Researcher: The target is 2-C-methyl-D-erythritol 2,4-cyclodiphosphate synthase from Actinomycetota.

Target sequence: MRIGTGFDIHRHKSDIDLFIGTVKIEGPGFIAHSDGDIVAHALIDALLGTVALGDIGDFFPSDDEKWSNASGEELVLIIKDKVYEAGLNIENIDVIVLSNIVNISSIKEKIKTSIAELLEIPPSVVSIKGKTTDGYGVLGEEEASASFVTVLGSIN

Starting minibinder: GREEDDDELVAAYMNEAAAAFADFFNFYYYFLSKNGKPSRRDEEEAEEFAEFMFEAMMEMLERIMEFLRRRRRG

Predicted complex (target, then binder):
Amino acid sequence: MRIGTGFDIHRHKSDIDLFIGTVKIEGPGFIAHSDGDIVAHALIDALLGTVALGDIGDFFPSDDEKWSNASGEELVLIIKDKVYEAGLNIENIDVIVLSNIVNISSIKEKIKTSIAELLEIPPSVVSIKGKTTDGYGVLGEEEASASFVTVLGSIN
Amino acid sequence: GREEDDDELVAAYMNEAAAAFADFFNFYYYFLSKNGKPSRRDEEEAEEFAEFMFEAMMEMLERIMEFLRRRRRG
């Protein structure tokens, strides 16, 4: 039995498309080299951690222009193939999102379904939780959102 | 044995969750410090995030423990 974790944090910026958990939603996107999808990126690190294959930077270096416009969905699919070749069986995925910009309650079912479909696992093993407070929500460049992802699995 | 392996898995989760918690709150308080001393509202909101993180960690821990119980039965 193995556990992998990932953590990602990015600041928001107006006039950038917002992707979270591979779902496009209304709101200010992330300042990043890619789409800055904090959930997808943390998930990739968590998946890689279960099989000890390194981290997202080992596979998708930030100085490689090949990945500068890659979607979180595209990166997750690549990492899925790597970790399944290593023999990973996913038992549970837990996603935590801390954000005053993104209201997770309204989109958690879409994120859950998207992750489950991408990884070819039952939605029942994916849990999404988020916290939003009224005091931190300022649209613009000084606000950030974070995600912590845990993958529990076994190796064949 | 299995109890020691189960304890190590629980400890690994708790360590990684604590590290992520620390990273978030280091970033959060760094952001606040750029705008002066934290207000009473800033501290209350930090407590809300902390309580949520703790509850979410405990819920995931309960799922880990449930999984370990099923493995013992199977």

Modeller: Every structure and outcome here is a computational prediction, not an assay result.

Researcher: What does Y28I/F49W do? The binder's Tyr28 has no steady target contact, while its Phe49 rests against the target's Leu98, Lys131 and Thr133.

Modeller: The pair is predicted to be deleterious, so the starting design remains the current lead. The variant has no reliable docked arrangement. Tryptophan may be too bulky here, but either mutation could be responsible.

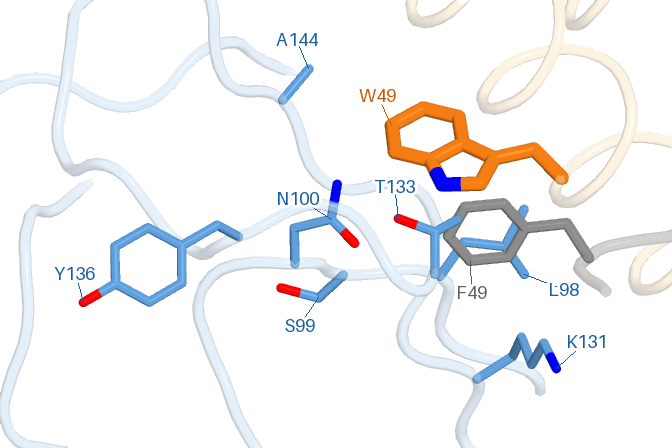
F49W near the target's Leu98, Lys131 and Thr133, with the old side chain gray, the new one orange and target residues blue. The close-ups each come from a single predicted structure, whose polar contacts are dashed; the description keeps to bonds found in a majority of the models.

Researcher: And E16G/F24A? On the first helix, Glu16 hydrogen-bonds to the target's Thr5, and Phe24 meets its Phe7, Leu98 and Ala146.

Modeller: The modelled interaction gets much stronger, and this becomes the current lead. Gly16 only grazes the target, and Ala24 keeps just Phe7. The binder shifts, bringing Phe27 against the target's Arg11 and Phe49 against its Ile9. Removing bulk may let the helices settle better onto the target's strands.

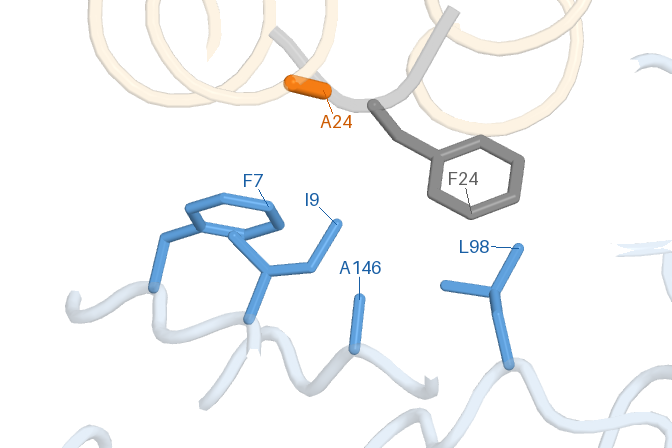
F24A beside the target's Phe7, Ile9, Leu98 and Ala146.

Researcher: What about E48H/M53L/M60S, on the second helix? Glu48 brushes the target's Tyr136, Met53 touches its Phe7 and Leu98, and Met60 covers its Asp94, Val95, Ile96 and Phe148.

Modeller: This variant is predicted to bind more tightly and takes over as the current lead. His48 lies against Tyr136, Leu53 preserves the methionine's contacts, and Ser60 hydrogen-bonds to Asp94. Ring contact and a polar partner for the aspartate could both help, though their shares can't be separated.

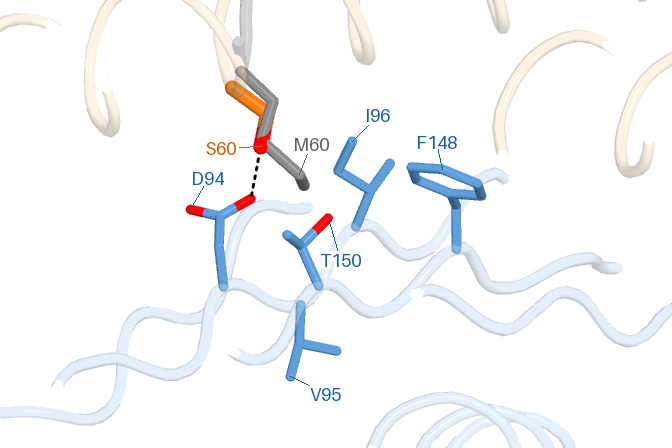
M60S with the target's Asp94, Ile96 and Phe148.

Researcher: How does A20N/R71M fare? Ala20 sits against the target's Phe7 and Phe148, and Arg71 forms a salt bridge with its Glu91.

Modeller: It is predicted to be damaging and is dropped. Asn20 adds hydrogen bonds to the target's Thr5, and Met71 reaches its Met1. However, the salt bridge goes, and the binder's Phe27 loses the target's Arg11 and Ala144. Those losses, or placing an amide among aromatic rings, may outweigh the new bonds.

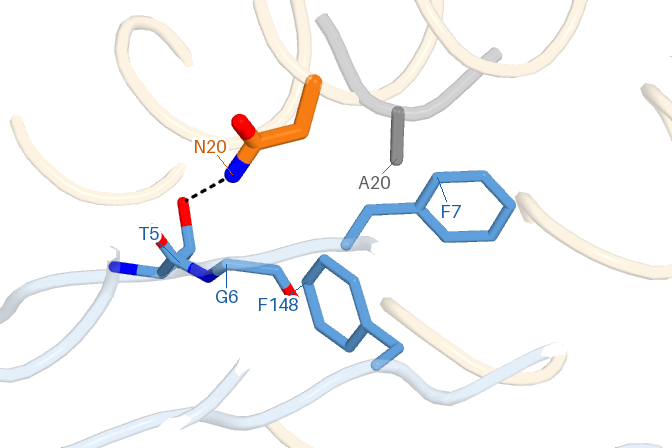
A20N among the target's Thr5, Phe7 and Phe148.

Researcher: Take F27L/F31Y. Phe27 touches the target's Ile9, His10, Arg11, Leu139 and Ala144, and Phe31 shares Arg11 and Leu139.

Modeller: The modelled interaction gets far weaker, leaving the current lead in place. Tyr31 retains its contacts, but Leu27 reaches only Ile9. Leucine probably cannot span the patch that the broad ring covers.

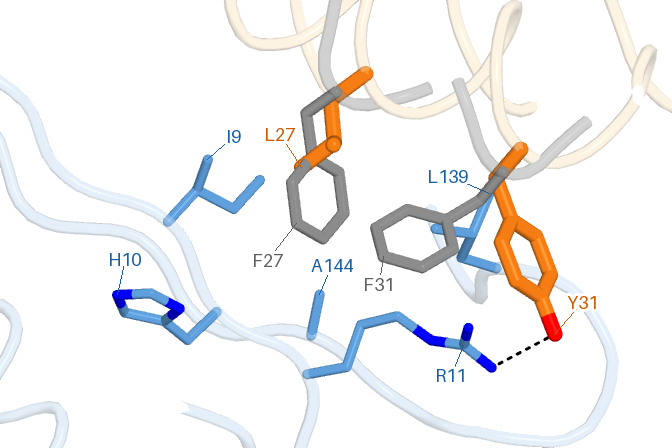
F27L and F31Y near the target's Ile9, Arg11 and Leu139.

Researcher: And L9W/Y28F/F31W? Leu9 lies along the target's Met1, Arg2 and Ile3. Tyr28 now touches its Ile9 and Leu139 and hydrogen-bonds to its Gly137 backbone, while Phe31 meets Arg11 and Leu139.

Modeller: Together they are predicted to be neutral, and the current lead stays. Trp9 keeps only Met1. Phe28 lacks the hydrogen bond but touches Ile9, Gly137 and the target's Ala144, and Trp31 holds the same partners. Positions 28 and 31 seem to accept other aromatics, although gains and losses could be cancelling.

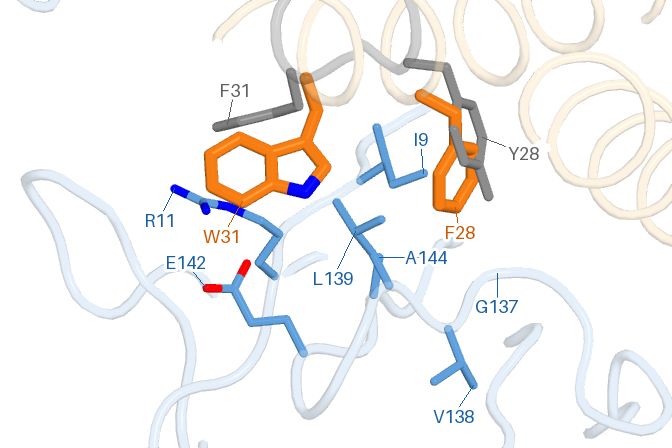
Y28F and F31W beside the target's Ile9, Arg11, Gly137 and Leu139.

Researcher: What happens with A17L/E45H/F67V? Ala17 skims the target's Phe148. Glu45 touches its Tyr136 and hydrogen-bonds to the Gly137 backbone, and Phe67 contacts its Glu91 and Leu152.

Modeller: Weaker binding is predicted, so none is kept. Leu17 gains nothing, while His45 preserves the loop contacts and adds a hydrogen bond to the target's Gly140 backbone. Val67 loses Glu91, so reduced coverage there may be the cost.

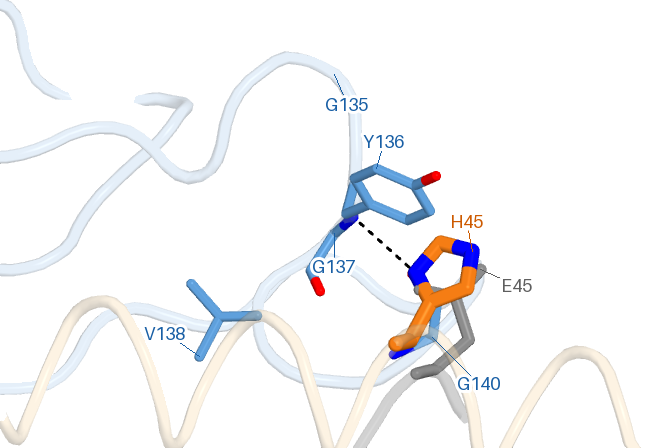
E45H at the target's Tyr136, Gly137 and Gly140.

Researcher: Consider L9Y/L53I/E59R. Leu9 contacts the target's first three residues, Leu53 its Phe7 and Leu98, and Glu59 forms a salt bridge with its Lys131.

Modeller: This set is predicted to be strongly deleterious and is discarded. No trustworthy binding mode emerges, so there are no contacts to explain it. Arginine facing a lysine could be repelled, but that is only a chemical inference.

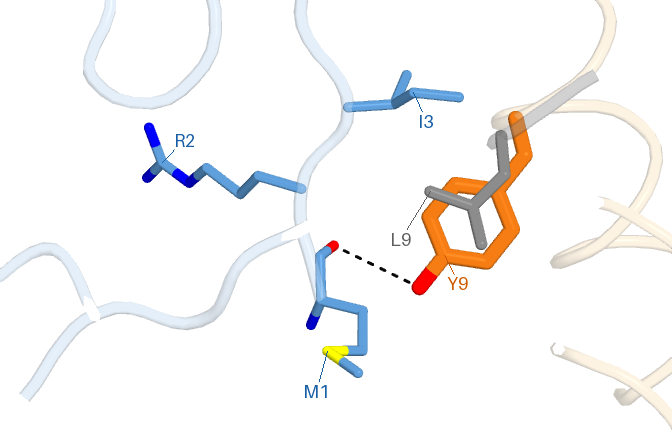
L9Y next to the target's Met1, Arg2 and Ile3.

Researcher: What of F27L/A56V? Phe27 spans the target's patch around Ile9 and Arg11, and Ala56 sits against its Ile96 and Lys131.

Modeller: The variant is predicted to bind much more weakly and is set aside. Val56 keeps both partners, but Leu27 touches only Ile9 and the target's Leu139, and the binder's Phe49 loses Ile9 and Leu98. Both variants carrying F27L suffer, which suggests the ring matters.

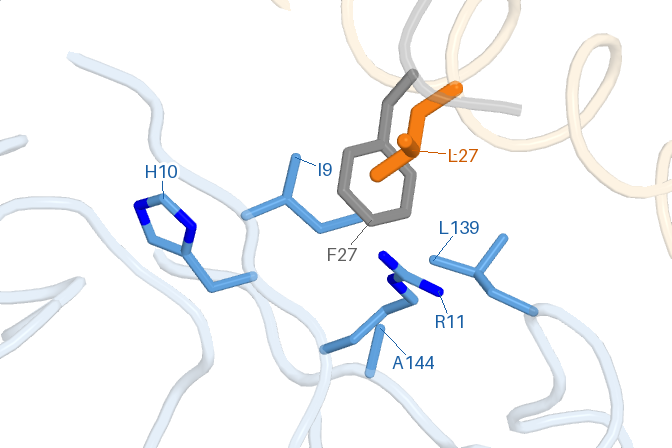
F27L with the target's Ile9, Arg11, Leu139 and Ala144.

Researcher: And Y13V/F27Y? Tyr13 covers the target's Ile3, Phe148 and Thr150, with Phe27 on that same Ile9 patch.

Modeller: These are predicted to be very damaging, so the current lead holds. Val13 retains only Ile3. Tyr27 touches Ile9 and the target's Arg11, hydrogen-bonding to the arginine's backbone, but loses His10, Leu139 and Ala144. The hydroxyl may reposition the ring, though the shortened residue 13 could equally be responsible.

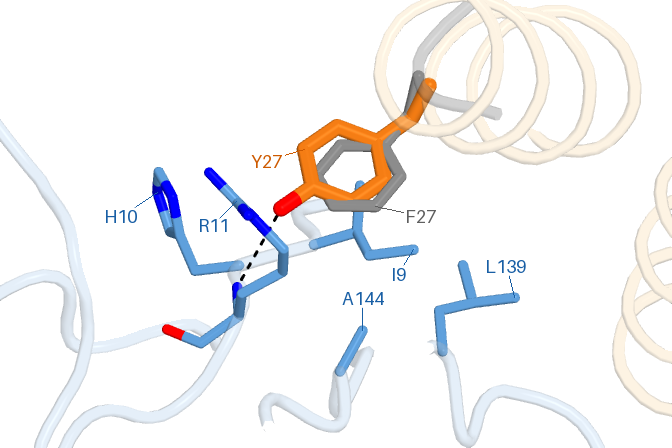
F27Y near the target's Ile9, His10 and Arg11.

Researcher: How about F27M/F49S? Phe27 and Phe49 share the target's Ile9, and Phe49 also meets its Leu98, Thr133 and Gly137.

Modeller: The modelled interaction weakens sharply, and neither mutation is retained. Met27 contacts only Ile9, and Ser49 just hydrogen-bonds to the Gly137 backbone. One polar bond probably cannot replace the nonpolar coverage of two rings.

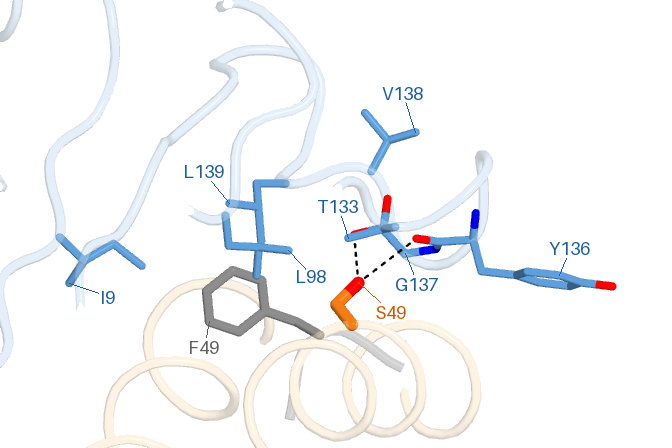
F49S among the target's Ile9, Leu98, Thr133 and Gly137.

Researcher: What does Y13H/R63S do? Tyr13 rests on the target's Ile3, Phe148 and Thr150. Arg63 forms a salt bridge with its Asp94 but lies near the like-charged Lys129.

Modeller: It is predicted to bind more weakly and isn't adopted. His13 keeps the same neighbours, and Ser63 trades the salt bridge for a hydrogen bond to Lys129. The contacts don't settle the cause, though a smaller, more polar ring may suit this largely nonpolar patch less well.

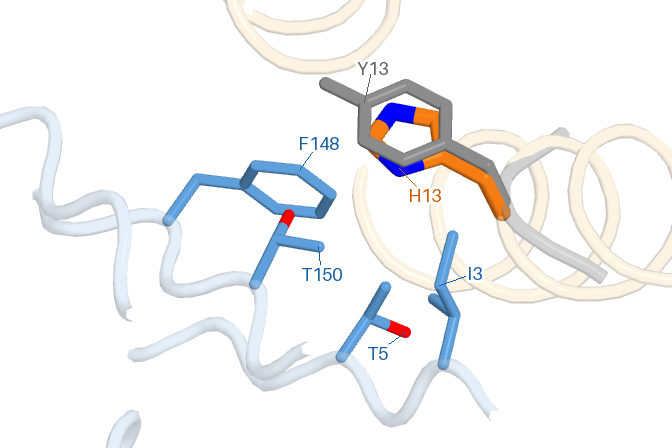
Y13H beside the target's Ile3, Phe148 and Thr150.

Researcher: And A12T/F49I? Ala12 makes no lasting target contact, and Phe49 touches the target's Ile9, Leu98, Thr133 and Gly137.

Modeller: This pair is predicted to be beneficial and gives the new current lead. Thr12 reaches the target's Ile3, while Ile49 lies against Thr133 and Tyr136 in the target's loop. The binder's Phe31 gains Glu143 and its Met57 gains Ile96, although its Tyr28 loses the Gly137 hydrogen bond. A compact hydrophobe may fit the loop well, or the threonine may supply the benefit.

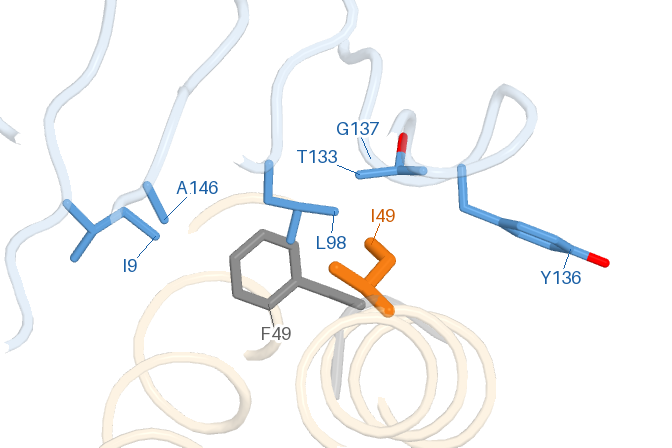
F49I with the target's Ile9, Leu98, Thr133 and Tyr136.

Researcher: What about E45G/I49F? Glu45 touches the target's Tyr136 and hydrogen-bonds to its Gly137 backbone, and Ile49 meets Thr133 and Tyr136.

Modeller: The modelled interaction gets weaker, so Glu45 and Ile49 stay. Phe49 contacts the target's Ile9, Leu98, Val138 and Ala146, while Gly45 hardly reaches the loop. Losing that anchor is a plausible cause, but the returning ring may contribute.

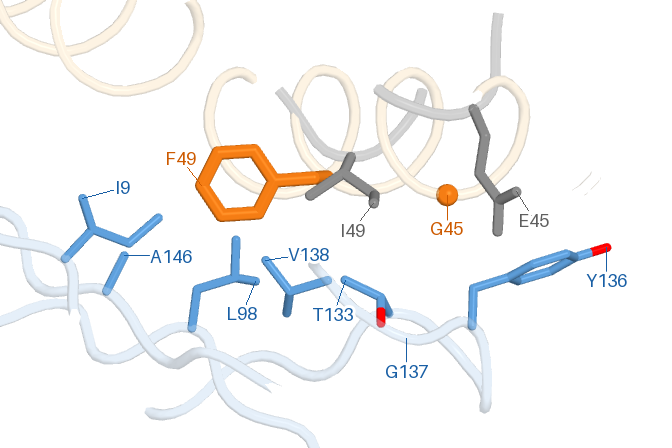
I49F and E45G near the target's Leu98, Tyr136 and Gly137.

Researcher: Take A56F/E59D. Ala56 sits against the target's Ile96 and Lys131, and Glu59 now forms salt bridges with both its Lys129 and Lys131.

Modeller: The combination is predicted to be highly deleterious and is rejected. The binder can't be placed with confidence. Phenylalanine may not fit where alanine does, and the shorter aspartate may fall short of the lysines.

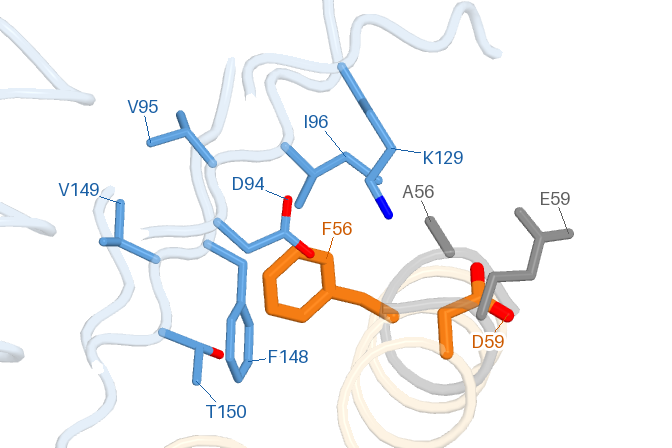
A56F and E59D beside the target's Asp94, Ile96 and Lys129.

Researcher: And F52A/R63N? Phe52 contacts the target's Thr133 and Asp134, and Arg63 pairs with its Asp94, close to Lys129.

Modeller: They are predicted to be advantageous, making this variant the current lead. Ala52 only brushes the target's Thr132, and Asn63 its Lys129, but the binder's His48 gains a hydrogen bond to Asp134. Removing the ring may make room for that bond. Losing the arginine may ease repulsion, though the earlier variant containing R63S shows that this guarantees no predicted gain.

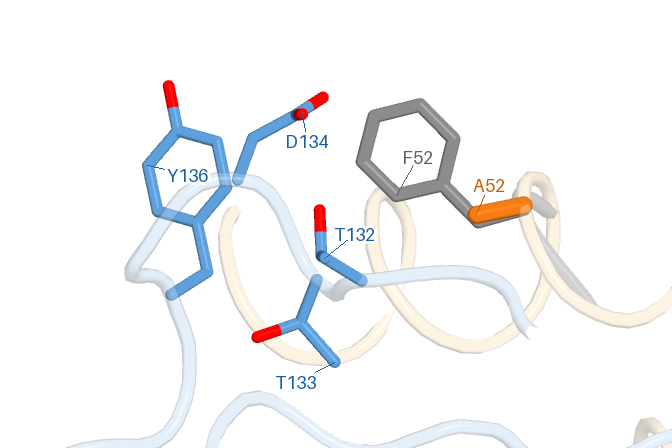
F52A near the target's Thr132, Thr133 and Asp134.

Researcher: How does L9V/E45G fare? Leu9 lies along the target's Met1, Arg2 and Ile3, and Glu45 holds its Tyr136 and the Gly137 backbone.

Modeller: Far weaker binding is predicted, and the current lead is unchanged. Val9 loses Arg2, Gly45 scarcely meets Tyr136, and the binder's Phe31 and Lys34 both lose the target's Leu139. With both E45G variants faring poorly, Glu45 probably helps secure this loop, although neither isolates it.

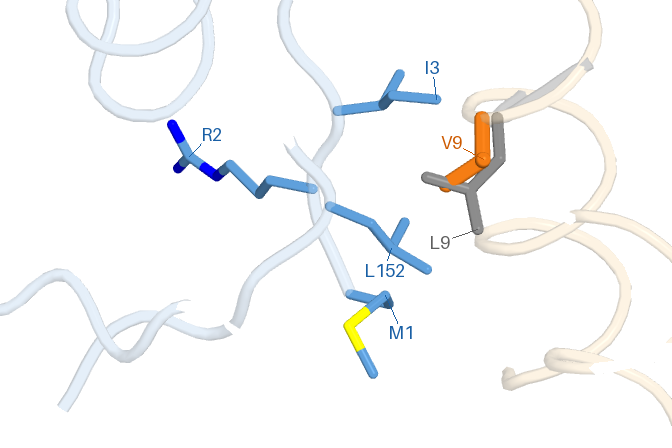
L9V beside the target's Met1, Arg2 and Ile3.

Researcher: Which design is best overall?

Modeller: The one carrying A12T/E16G/F24A/E48H/F49I/F52A/M53L/M60S/R63N. It is predicted to bind far more tightly than the start, with a confidently modelled interface.

Final sequence: GREEDDDELVATYMNGAAAAFADAFNFYYYFLSKNGKPSRRDEEEAEHIAEALFEAMMESLENIMEFLRRRRRG

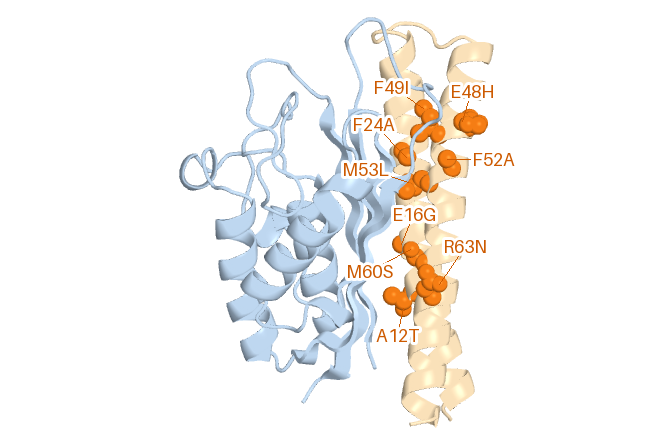
The final complex, with the target pale blue, the binder pale orange and side chains differing from the start as orange spheres.

Researcher: What does this target want from a binder?

Modeller: The predictions favor nonpolar coverage of its strands. On the binder, that means phenylalanine at 27 against the target's Ile9, Arg11 and Ala144, with aromatics at 28 and 31 alongside. The binder's Leu9, Thr12 and Tyr13 surround the target's Ile3, its Leu53 and Met57 cover Phe7, Ile96 and Phe148, and its Phe67 and Leu68 meet Leu152. Small residues are favored at binder positions 16, 20, 24, 52 and 56, probably allowing a close approach.

At the target's loop from Thr133 to Gly137, the predictions favor the binder's hydrogen-bonding Glu45 and His48 beside a compact hydrophobe, Ile49. The target's charged residues get polar partners: Glu59 for Lys131, Ser60 for Asp94 and Lys129, and Arg71 for Glu91.

They disfavor replacing the binder's Phe27, shrinking Tyr13, glycine at 45, a large ring at 56 and positive charge at 59, though every variant combines mutations, so each attribution is an inference. An added hydrogen bond does not ensure a predicted gain, particularly when nonpolar coverage is lost with it.